# Tuning an antibody Fv against an MPN domain protein

The target is an MPN domain-containing protein from Nitrospirota, possibly just one domain of it.

Target sequence: MGSLTMSIVHPREVFKPLILMNAGAWICAHNHPSGDPTPSQEDRVLTSRLRQGADLLGITLLDHLILTDARCYSFADQGWPGA

Starting Fv: VH: DVQLQESGPSLVKPSQTLSLTCSVTGDLVSRHGWSWIRKFPGNRLEYMGYVNNSGNVAYNPSLKSRISITRDTSKNQYYLDLNSVTTEDTATYYCANTTPSYWGQGTLVTVSA VL: DIVLTQSPATLSVTPGNSVSLSCRASQSYGGLVHWYQQKSHESPRLLIKATRFLGSGIPSRFSGSGSGTDFTLSINSVETEDFGMYFCQQFVNNFFTFGGGTKLEIK

This is the structural model for those sequences.
């Protein structure tokens, strides 16, 4: 069982398939149609919730990517939402 | 910005434990996941393992029985312990974030009698 | 087992010419490929993240493409500072795996 790359809709929709396929790790991604990959406040809050859920379930969130046509933002590279 | 610096011995004898420290500046160790990666003399890279931002670890299966990665958030450091080394563990060891997207400068560790 | 095969092992090029480097997975897991450059006496540097996105500060002459099992790093108009080792990396077999590398050298 490997990793899964997923678009974010809602936390329960994300973790359901991860649990069913016995995943150990995952990467999630979503788009910013604006062309600006900078995370919104809502993105940061969702990322924190997903990370906490992933840690609880033992299904490590390796990265959250925000994509545009030409650029991406990586929480793993730039830093996770902090305390 | 975030800077990483490896430290530890450059020479280790076979059967001993290789212990390295990565000192992190520019951000908190707890905000990121951290990895160890090594480069063998033949230019082959090996991802050794990581500790995520919650302190959970994952190790390369080829090293699972010999490797330990830990961190000390109060010192803003994380560590590599590799047990029972042989000459085949001679490599340049890098600390990095998990991607990895930024790396320390690397430290050459030679294992020889 | 899943392996990443990079080809060619060595690529000789005259500065100004363009090249493509190949990274092939033995099986598709739908993963993303990262590309790294390592010059002599330096640490590796992320060039391309997630198959096609330039890393921070990377010149636009670098680009990445591919899907499935076949991925490509392209360098348009190679400059003398581009010589060195190039590695691809993917998350396969429940862990991170680097390819064996391509050495880019002056012809």
């Amino acid at each position: 069982m490997g990793s899964l790359t997923m678009s974010i809709v809602h936390p329960r929709e994300v973790f359901k398939p991860l649990i069913l396929m016995n995943a150990g790790a995952w990467i999630c991604a979503h788009n910013h149609p604006s062309g600006d990959p900078t995370p919104s406040q809502e993105d940061r809050v969702l990322t924190s919730r997903l990370r906490q859920g992933a840690d609880l379930l033992g299904i490590t969130l390796l990265d959250h990517l925000i994509l545009t046509d030409a650029r991406c933002y990586s929480f793993a590279d730039q830093g996770w939402p902090g305390a | 910005d975030v800077q990483l610096q490896e430290s530890g011995p450059s020479l280790v004898k076979p059967s001993q434990t290789l212990s390295l420290t990565c000192s992190v500046t520019g951000d908190l160790v707890s905000r990121h996941g951290w990895s160890w990666i090594r480069k063998f003399p033949g230019n082959r890279l090996e991802y050794m393992g990581y500790v995520n931002n919650s302190g959970n670890v994952a190790y390369n299966p080829s090293l699972k029985s010999r490797i330990s990665i830990t961190r000390d958030t109060s010192k803003n450091q994380y560590y590599l312990d590799l047990n029972s080394v042989t000459t085949e563990d001679t490599a340049t060891y890098y600390c990095a974030n998990t991607t990895p997207s930024y790396w320390g400068q690397g430290t050459l560790v030679t294992v020889s009698a | 087992d899943i392996v990443l095969t990079q080809s060619p092992a060595t690529l000789s090029v005259t500065p100004g010419n363009s090249v493509s480097l190949s990274c092939r997975a033995s099986q598709s897991y739908g993963g993303l490929v990262h590309w790294y450059q390592q010059k002599s006496h330096e640490s590796p540097r992320l060039l391309i993240k997630a198959t096609r996105f330039l890393g921070s500060g990377i010149p636009s002459r670098f680009s990445g493409s591919g899907s499935g099992t076949d991925f490509t790093l392209s360098i348009n108009s190679v400059e003398t500072e581009d010589f060195g080792m190039y590695f691809c990396q993917q998350f396969v077999n429940n862990f991170f795996t680097f390819g064996g590398g391509t050495k880019l050298e002056i012809k």

The site spans the strand residues around T60 to L67, the helical positions R51, D55 and D77, and neighbouring loops. Binder residues always carry VH or VL, and unprefixed residues are the target's. Numbering runs sequentially along each chain, not by an antibody scheme.

Nothing here has been assayed: the structures and all effects on binding come from a model. Each step modifies the template, meaning the best design so far.

## Step 1: CDR-H2 and CDR-H3

VH N52D + VH Y102K makes for a worse predicted binder. VH N52 hydrogen-bonds to D55, while the aspartate turns to T60, plausibly because two carboxylates repel. VH K102 also loses the tyrosine's faint contact with D77. The starting Fv remains the template.

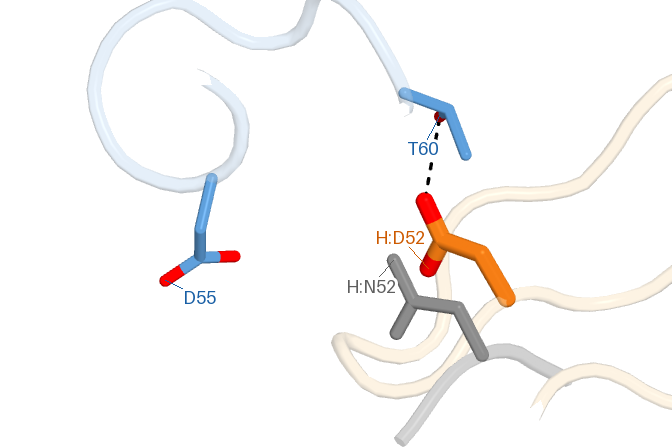
VH N52D near D55 and T60, with the old side chain gray, the new one orange and target residues blue. These views use one predicted model apiece and draw its polar contacts as dashes; the text goes by what most predictions agree on, which may be fewer bonds.

## Step 2: CDR-H1 and CDR-H3

The VH H32N + VH S101R variant is predicted to bind better and becomes the template. VH H32 only grazes the A76 to W80 stretch, whereas asparagine hydrogen-bonds to W80 and the A76 backbone. VH R101 gives up serine's hydrogen bond to D77 but rests against it, with a complementary charge. Further hydrogen bonds appear, including VH N53 to D55 and VH Y102 to the D77 backbone. Either replacement could be responsible.

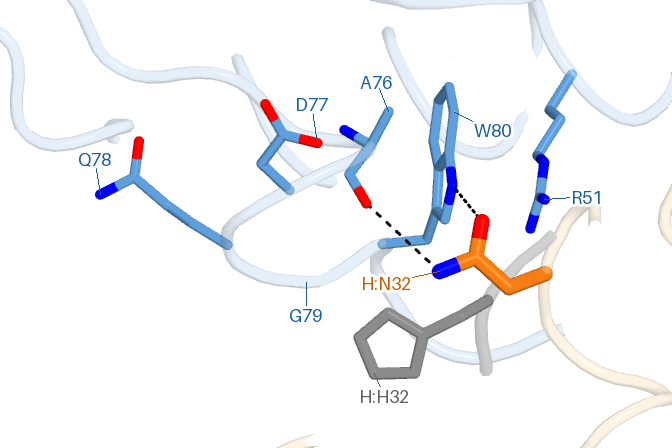
VH H32N with R51 and the A76 to W80 stretch.

## Step 3: CDR-H2 and CDR-H3

According to the prediction, VH N53H + VH T99V weakens the hold, so the template stays. The histidine preserves hydrogen bonds to R51 and D55. Valine, though shaped like threonine, has no hydroxyl to offer D77, which makes VH T99V the likelier culprit.

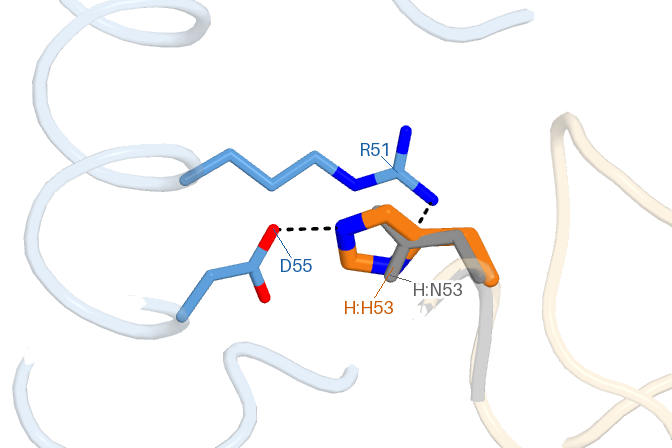
VH N53H beside R51 and D55.

## Step 4: CDR-H2 and CDR-L2

After VH Y50D + VL F53T, predicted affinity is far lower, and the pair is dropped. VH Y50 lies against L62, and VL F53 covers L67, A70, R71 and C72. Removing both rings presumably costs much nonpolar contact, but the variant cannot be placed reliably, so its contacts are unknown.

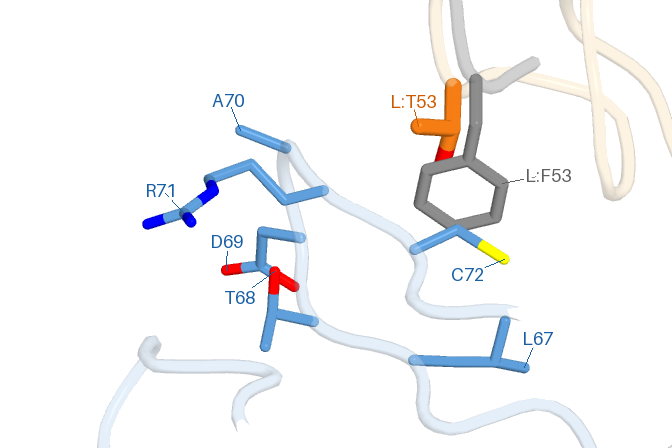
VL F53T and the L67 to C72 segment.

## Step 5: CDR-H1 and CDR-H2

The modelled effect of VH G33D + VH S54V is positive, and both are carried forward. Where glycine hardly reaches R51, VH D33 forms a salt bridge. VH V54 sacrifices a hydrogen bond to D55 but stays against it, and VH R31 gains contact with A83. The new charge pair is an attractive explanation, though it is not tested alone.

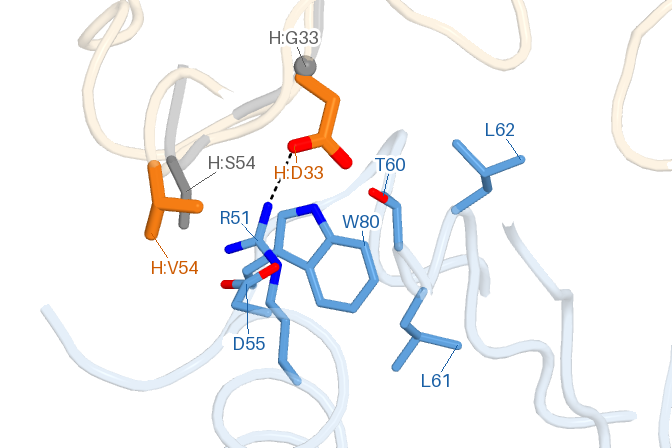
VH G33D + VH S54V with R51, D55, T60 to L62 and W80.

## Step 6: CDR-H3

For VH R101G + VH Y102M, predicted affinity falls, leaving the template unchanged. Glycine offers D77 a backbone hydrogen bond in place of arginine's side-chain contact, and methionine loses tyrosine's bond to the D77 backbone. VH T99 also loosens from D77. Small gains elsewhere apparently cannot compensate.

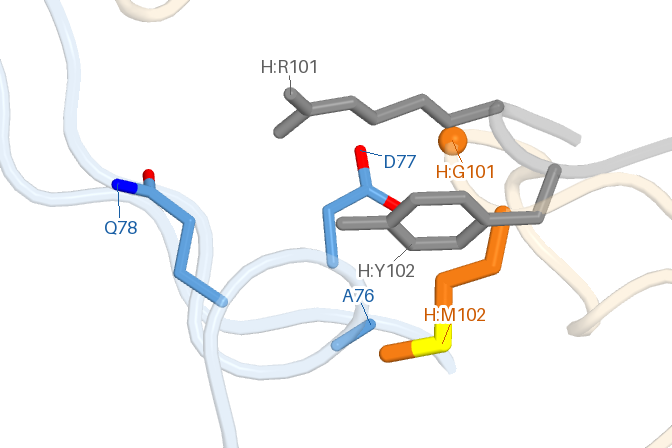
VH R101G + VH Y102M near A76, D77 and Q78.

## Step 7: CDR-H2, CDR-H3 and CDR-L2

VH N53F + VH R101E + VL R52I + VL F53M makes for a far worse predicted binder and is discarded. VH E101 puts negative charge beside D77, VH F53 cannot hydrogen-bond to D55, and VL I52 abandons the T68 and D69 backbone. VL K49 also loses its salt bridge to D63. VL M53 still covers the phenylalanine's patch, so the damage looks mainly polar.

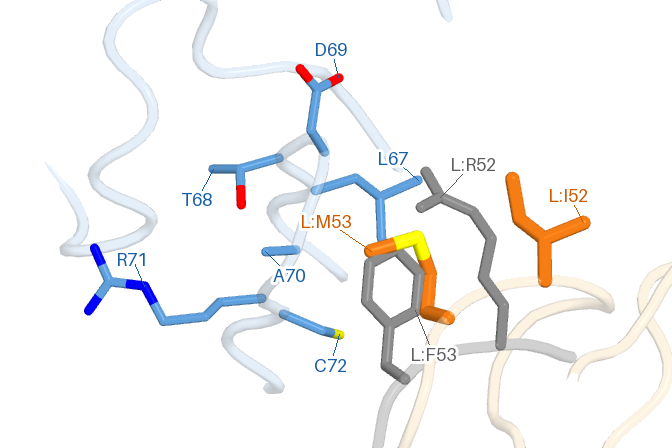
VL R52I + VL F53M along L67 to C72.

## Step 8: CDR-H2 and CDR-L3

The VH N53Q + VL V92I variant is expected to bind about as well as the template, which stays. The longer amide keeps the D55 hydrogen bond and adds one to R51, while VL I92 merely brushes S3. An extra hydrogen bond need not pay, perhaps because it only replaces one with water.

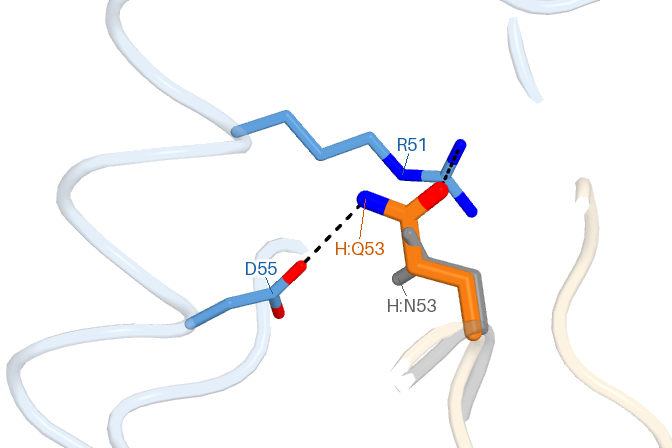
VH N53Q beside R51 and D55.

## Step 9: CDR-H2, VL framework and CDR-L3

In the model, VH N52Q + VL K49R + VL F91L + VL N94Y holds the target less well and is not kept. VL K49 bridges both D63 and D77, but arginine retains only the D77 bridge, so charge alone may not suffice. VL Y94 loses the hydrogen bond to the G24 backbone. VH Q52 bonds to D55 instead of T60, while VH N53 lets go of D55. VL L91 keeps its nonpolar contacts and adds S3.

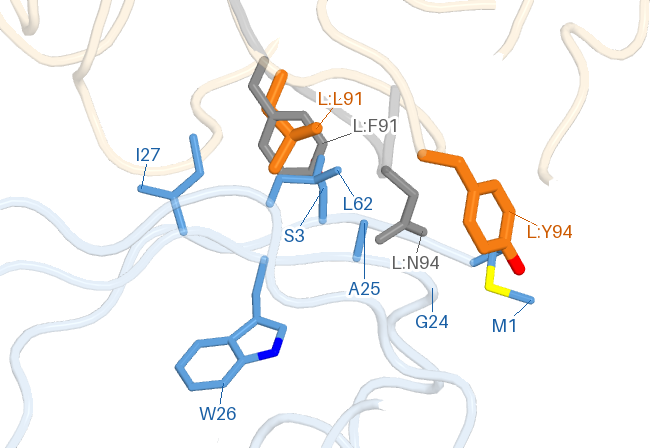
VL F91L + VL N94Y with S3, G24 to I27 and L62.

## Step 10: CDR-H2, CDR-H3 and CDR-L2

After VH N52L + VH N56R + VH R101S + VL F53Y, computed affinity is lower, so the template stands. There are gains: VH R56 forms a salt bridge with D55, VH S101 hydrogen-bonds to D77, and VL Y53 bonds to the T68 backbone. Against these, hydrogen bonds disappear between VH position 52 and T60, VH N32 and W80, and VH R31 and R51. The contacts do not show which change tips the balance.

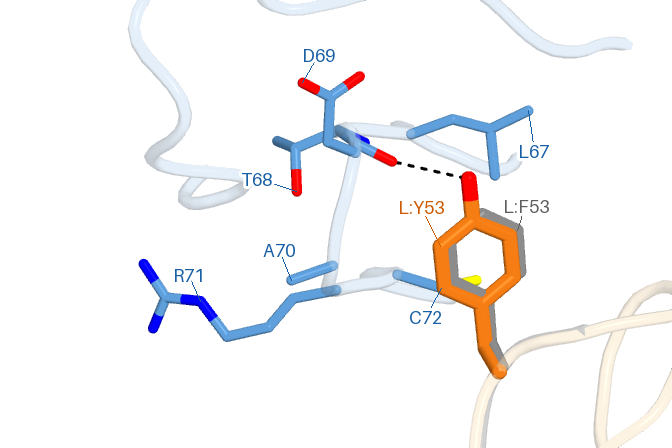
VL F53Y along L67 to C72.

## Step 11: CDR-H3 and CDR-L3

The predicted effect of VH R101H + VL F96T is negative, and neither is kept. Histidine still meets D77 but is mostly uncharged, and threonine no longer reaches L62 as the ring does. VL R52 also loses its T68 bond. Weaker attraction and an exposed leucine may both contribute.

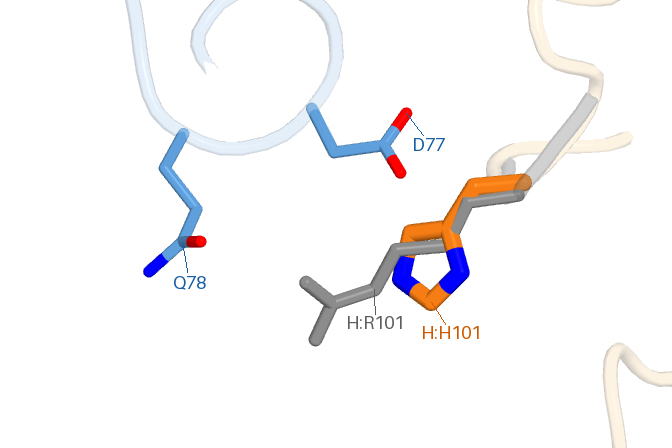
VH R101H near D77 and Q78.

## Step 12: CDR-H1 and CDR-L1

For VH R31E + VL L32Y, predicted affinity stays roughly level, and the template is retained. VH E31 loses A83 but keeps the hydrogen bond to R51, which runs through the binder's backbone and so can survive a charge reversal. VL Y32 adds contact with S3 and L65, without net benefit.

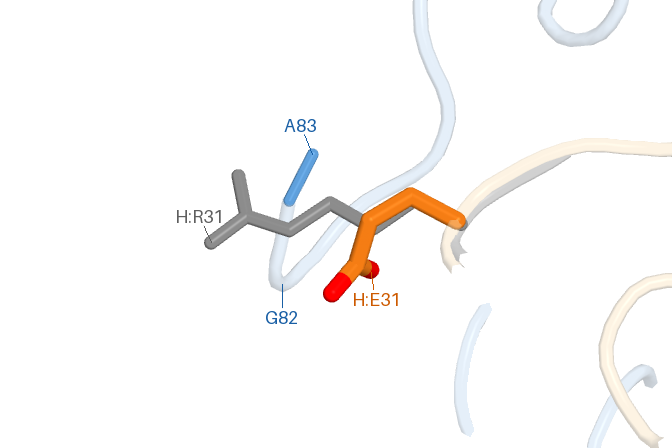
VH R31E near G82 and A83.

## Step 13: The VL loops

VL Y29A + VL L32G + VL R52K + VL F91L makes for a weaker predicted binder and is set aside. The trimmed CDR-L1 no longer touches M1 or L65, and VL L91 keeps only I27. VL K52 fails to reproduce arginine's bonds to the T68 and D69 backbone, suggesting that the longer, branched guanidinium suits that loop.

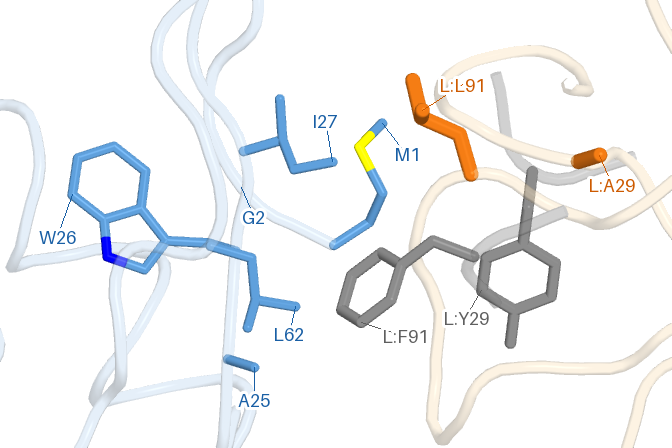
VL Y29A + VL F91L with M1, G2, A25 to I27 and L62.

## Step 14: The VH loops

The VH R31A + VH D33G + VH V54M + VH N97S variant is predicted to bind less well, so the template stays. VH G33 forfeits the R51 salt bridge, VH S97 falls short of D77, and VH T99 and VH Y102 sit less closely against D77. These losses probably dominate, since VH A31 keeps its backbone bond and VH M54 still touches D55.

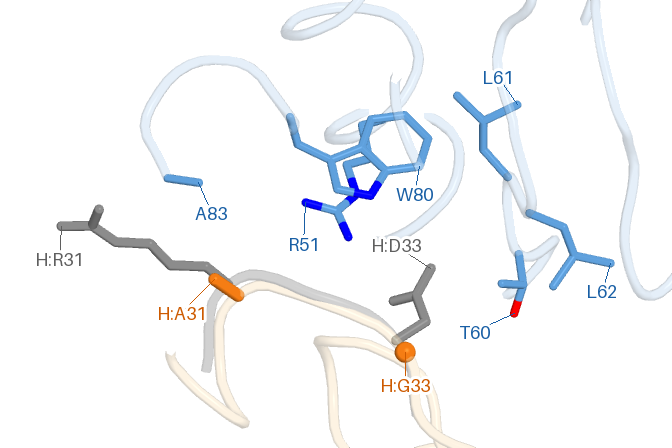
VH R31A + VH D33G with R51, L62, W80 and A83.

## Step 15: CDR-H3, CDR-L1 and CDR-L3

According to the prediction, VH Y102S + VL Y29W + VL F91I + VL F96R holds the target far less well and is rejected. The Fv docks differently, so individual effects are hard to assign. VH S102 leaves D77, VL W29 leaves M1, and VL I91 shifts from A25, W26 and I27 toward T60. VL R96 puts a charge near L62, probably a poor substitute for a ring.

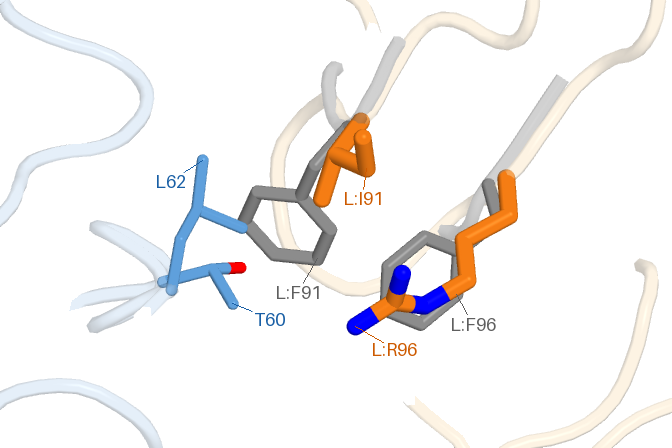
VL F91I + VL F96R near T60 and L62, with the old binder laid onto the new pose.

## Step 16: CDR-H2, CDR-H3, CDR-L1 and CDR-L3

After VH N53Q + VH T98A + VL V33T + VL F91L, predicted affinity is higher, and this becomes the template. VH Q53 again bonds to both R51 and D55. VL L91 gives up A25 but keeps W26, I27 and L62, while VL F96 gains I27 and VH T99 gains D63. VH A98 only skims L62, and VL T33 makes no lasting contact.

Subtle repacking may be the cause. No replacement earns sole credit: VH N53Q appears in the level step 8, and VL F91L in the weaker steps 9 and 13.

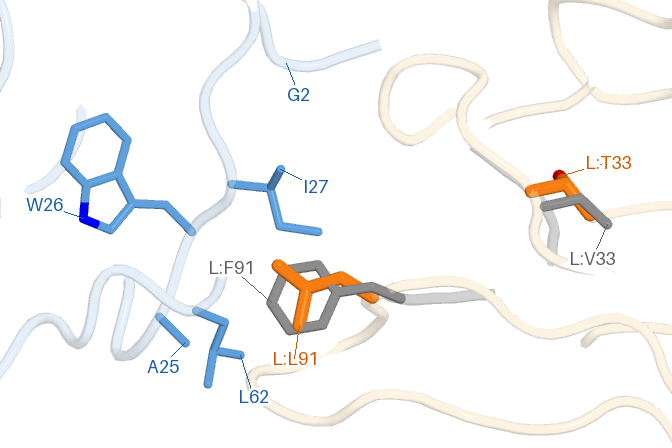
VL V33T + VL F91L with G2, A25 to I27 and L62.

## Step 17: CDR-H1, CDR-L1 and CDR-L3

The computed effect of VH R31E + VL G30T + VL G31Y + VL N94T is about neutral, so the template stays. VH E31 again preserves the backbone bond, and neither new CDR-L1 side chain engages the target. VL T94 still touches G24 but loses the bonds to the G24 and A25 backbone, perhaps offset by VL L91 reaching A25.

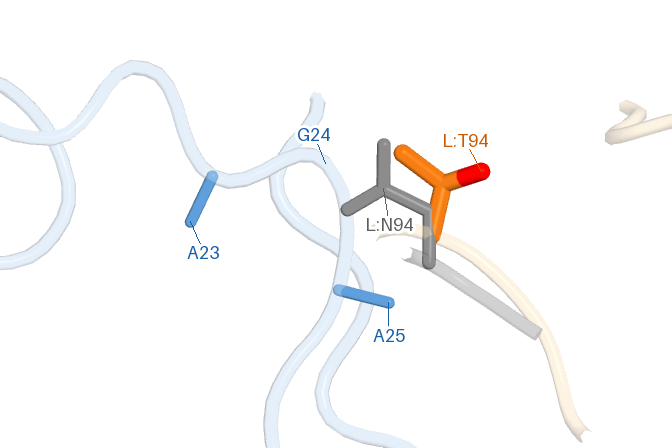
VL N94T beside A23, G24 and A25.

## The resulting Fv

The best design is that of step 16, carrying VH H32N + G33D + N53Q + S54V + T98A + S101R and VL V33T + F91L. It is predicted to bind far better than the start, with a confidently modelled interface.

Final sequence: VH: DVQLQESGPSLVKPSQTLSLTCSVTGDLVSRNDWSWIRKFPGNRLEYMGYVNQVGNVAYNPSLKSRISITRDTSKNQYYLDLNSVTTEDTATYYCANATPRYWGQGTLVTVSA VL: DIVLTQSPATLSVTPGNSVSLSCRASQSYGGLTHWYQQKSHESPRLLIKATRFLGSGIPSRFSGSGSGTDFTLSINSVETEDFGMYFCQQLVNNFFTFGGGTKLEIK

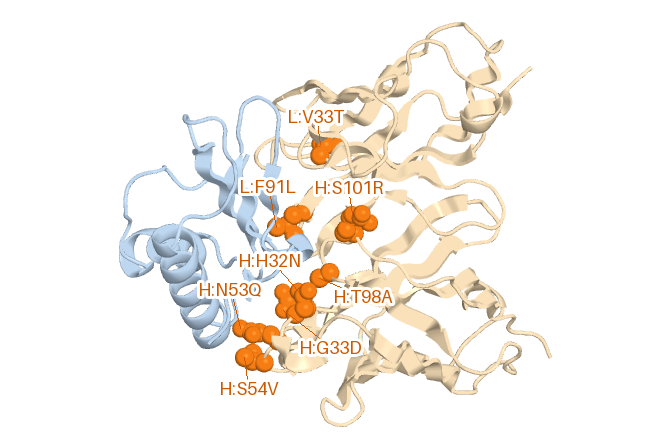
The final complex, target pale blue and binder pale orange, with side chains that differ from the start as orange spheres.

## What this target wants

Since replacements always come in groups, these preferences are inferences. Around D77, the predictions favor hydrogen-bond donors and positive charge: VH N97, VH T99, VH R101, VH Y102 and VL K49, which also pairs with D63. At R51 and D55, they favor aspartate at VH 33 and an amide at VH 53. Asparagines at VH 32 and VH 52 serve W80 and T60, while VL R52 suits the T68 and D69 backbone.

The nonpolar surface around I27 and L62 is best covered by VH Y50, VL F96 and leucine or phenylalanine at VL 91, with VL F53 lying over the L67 to C72 patch. VH 31 tolerates charge reversal, and extra bulk in CDR-L1 brings no predicted gain.

The predictions argue against putting acids beside D55 or D77, stripping donors from around D77, or swapping the rings over L62 and L67 for small or charged side chains.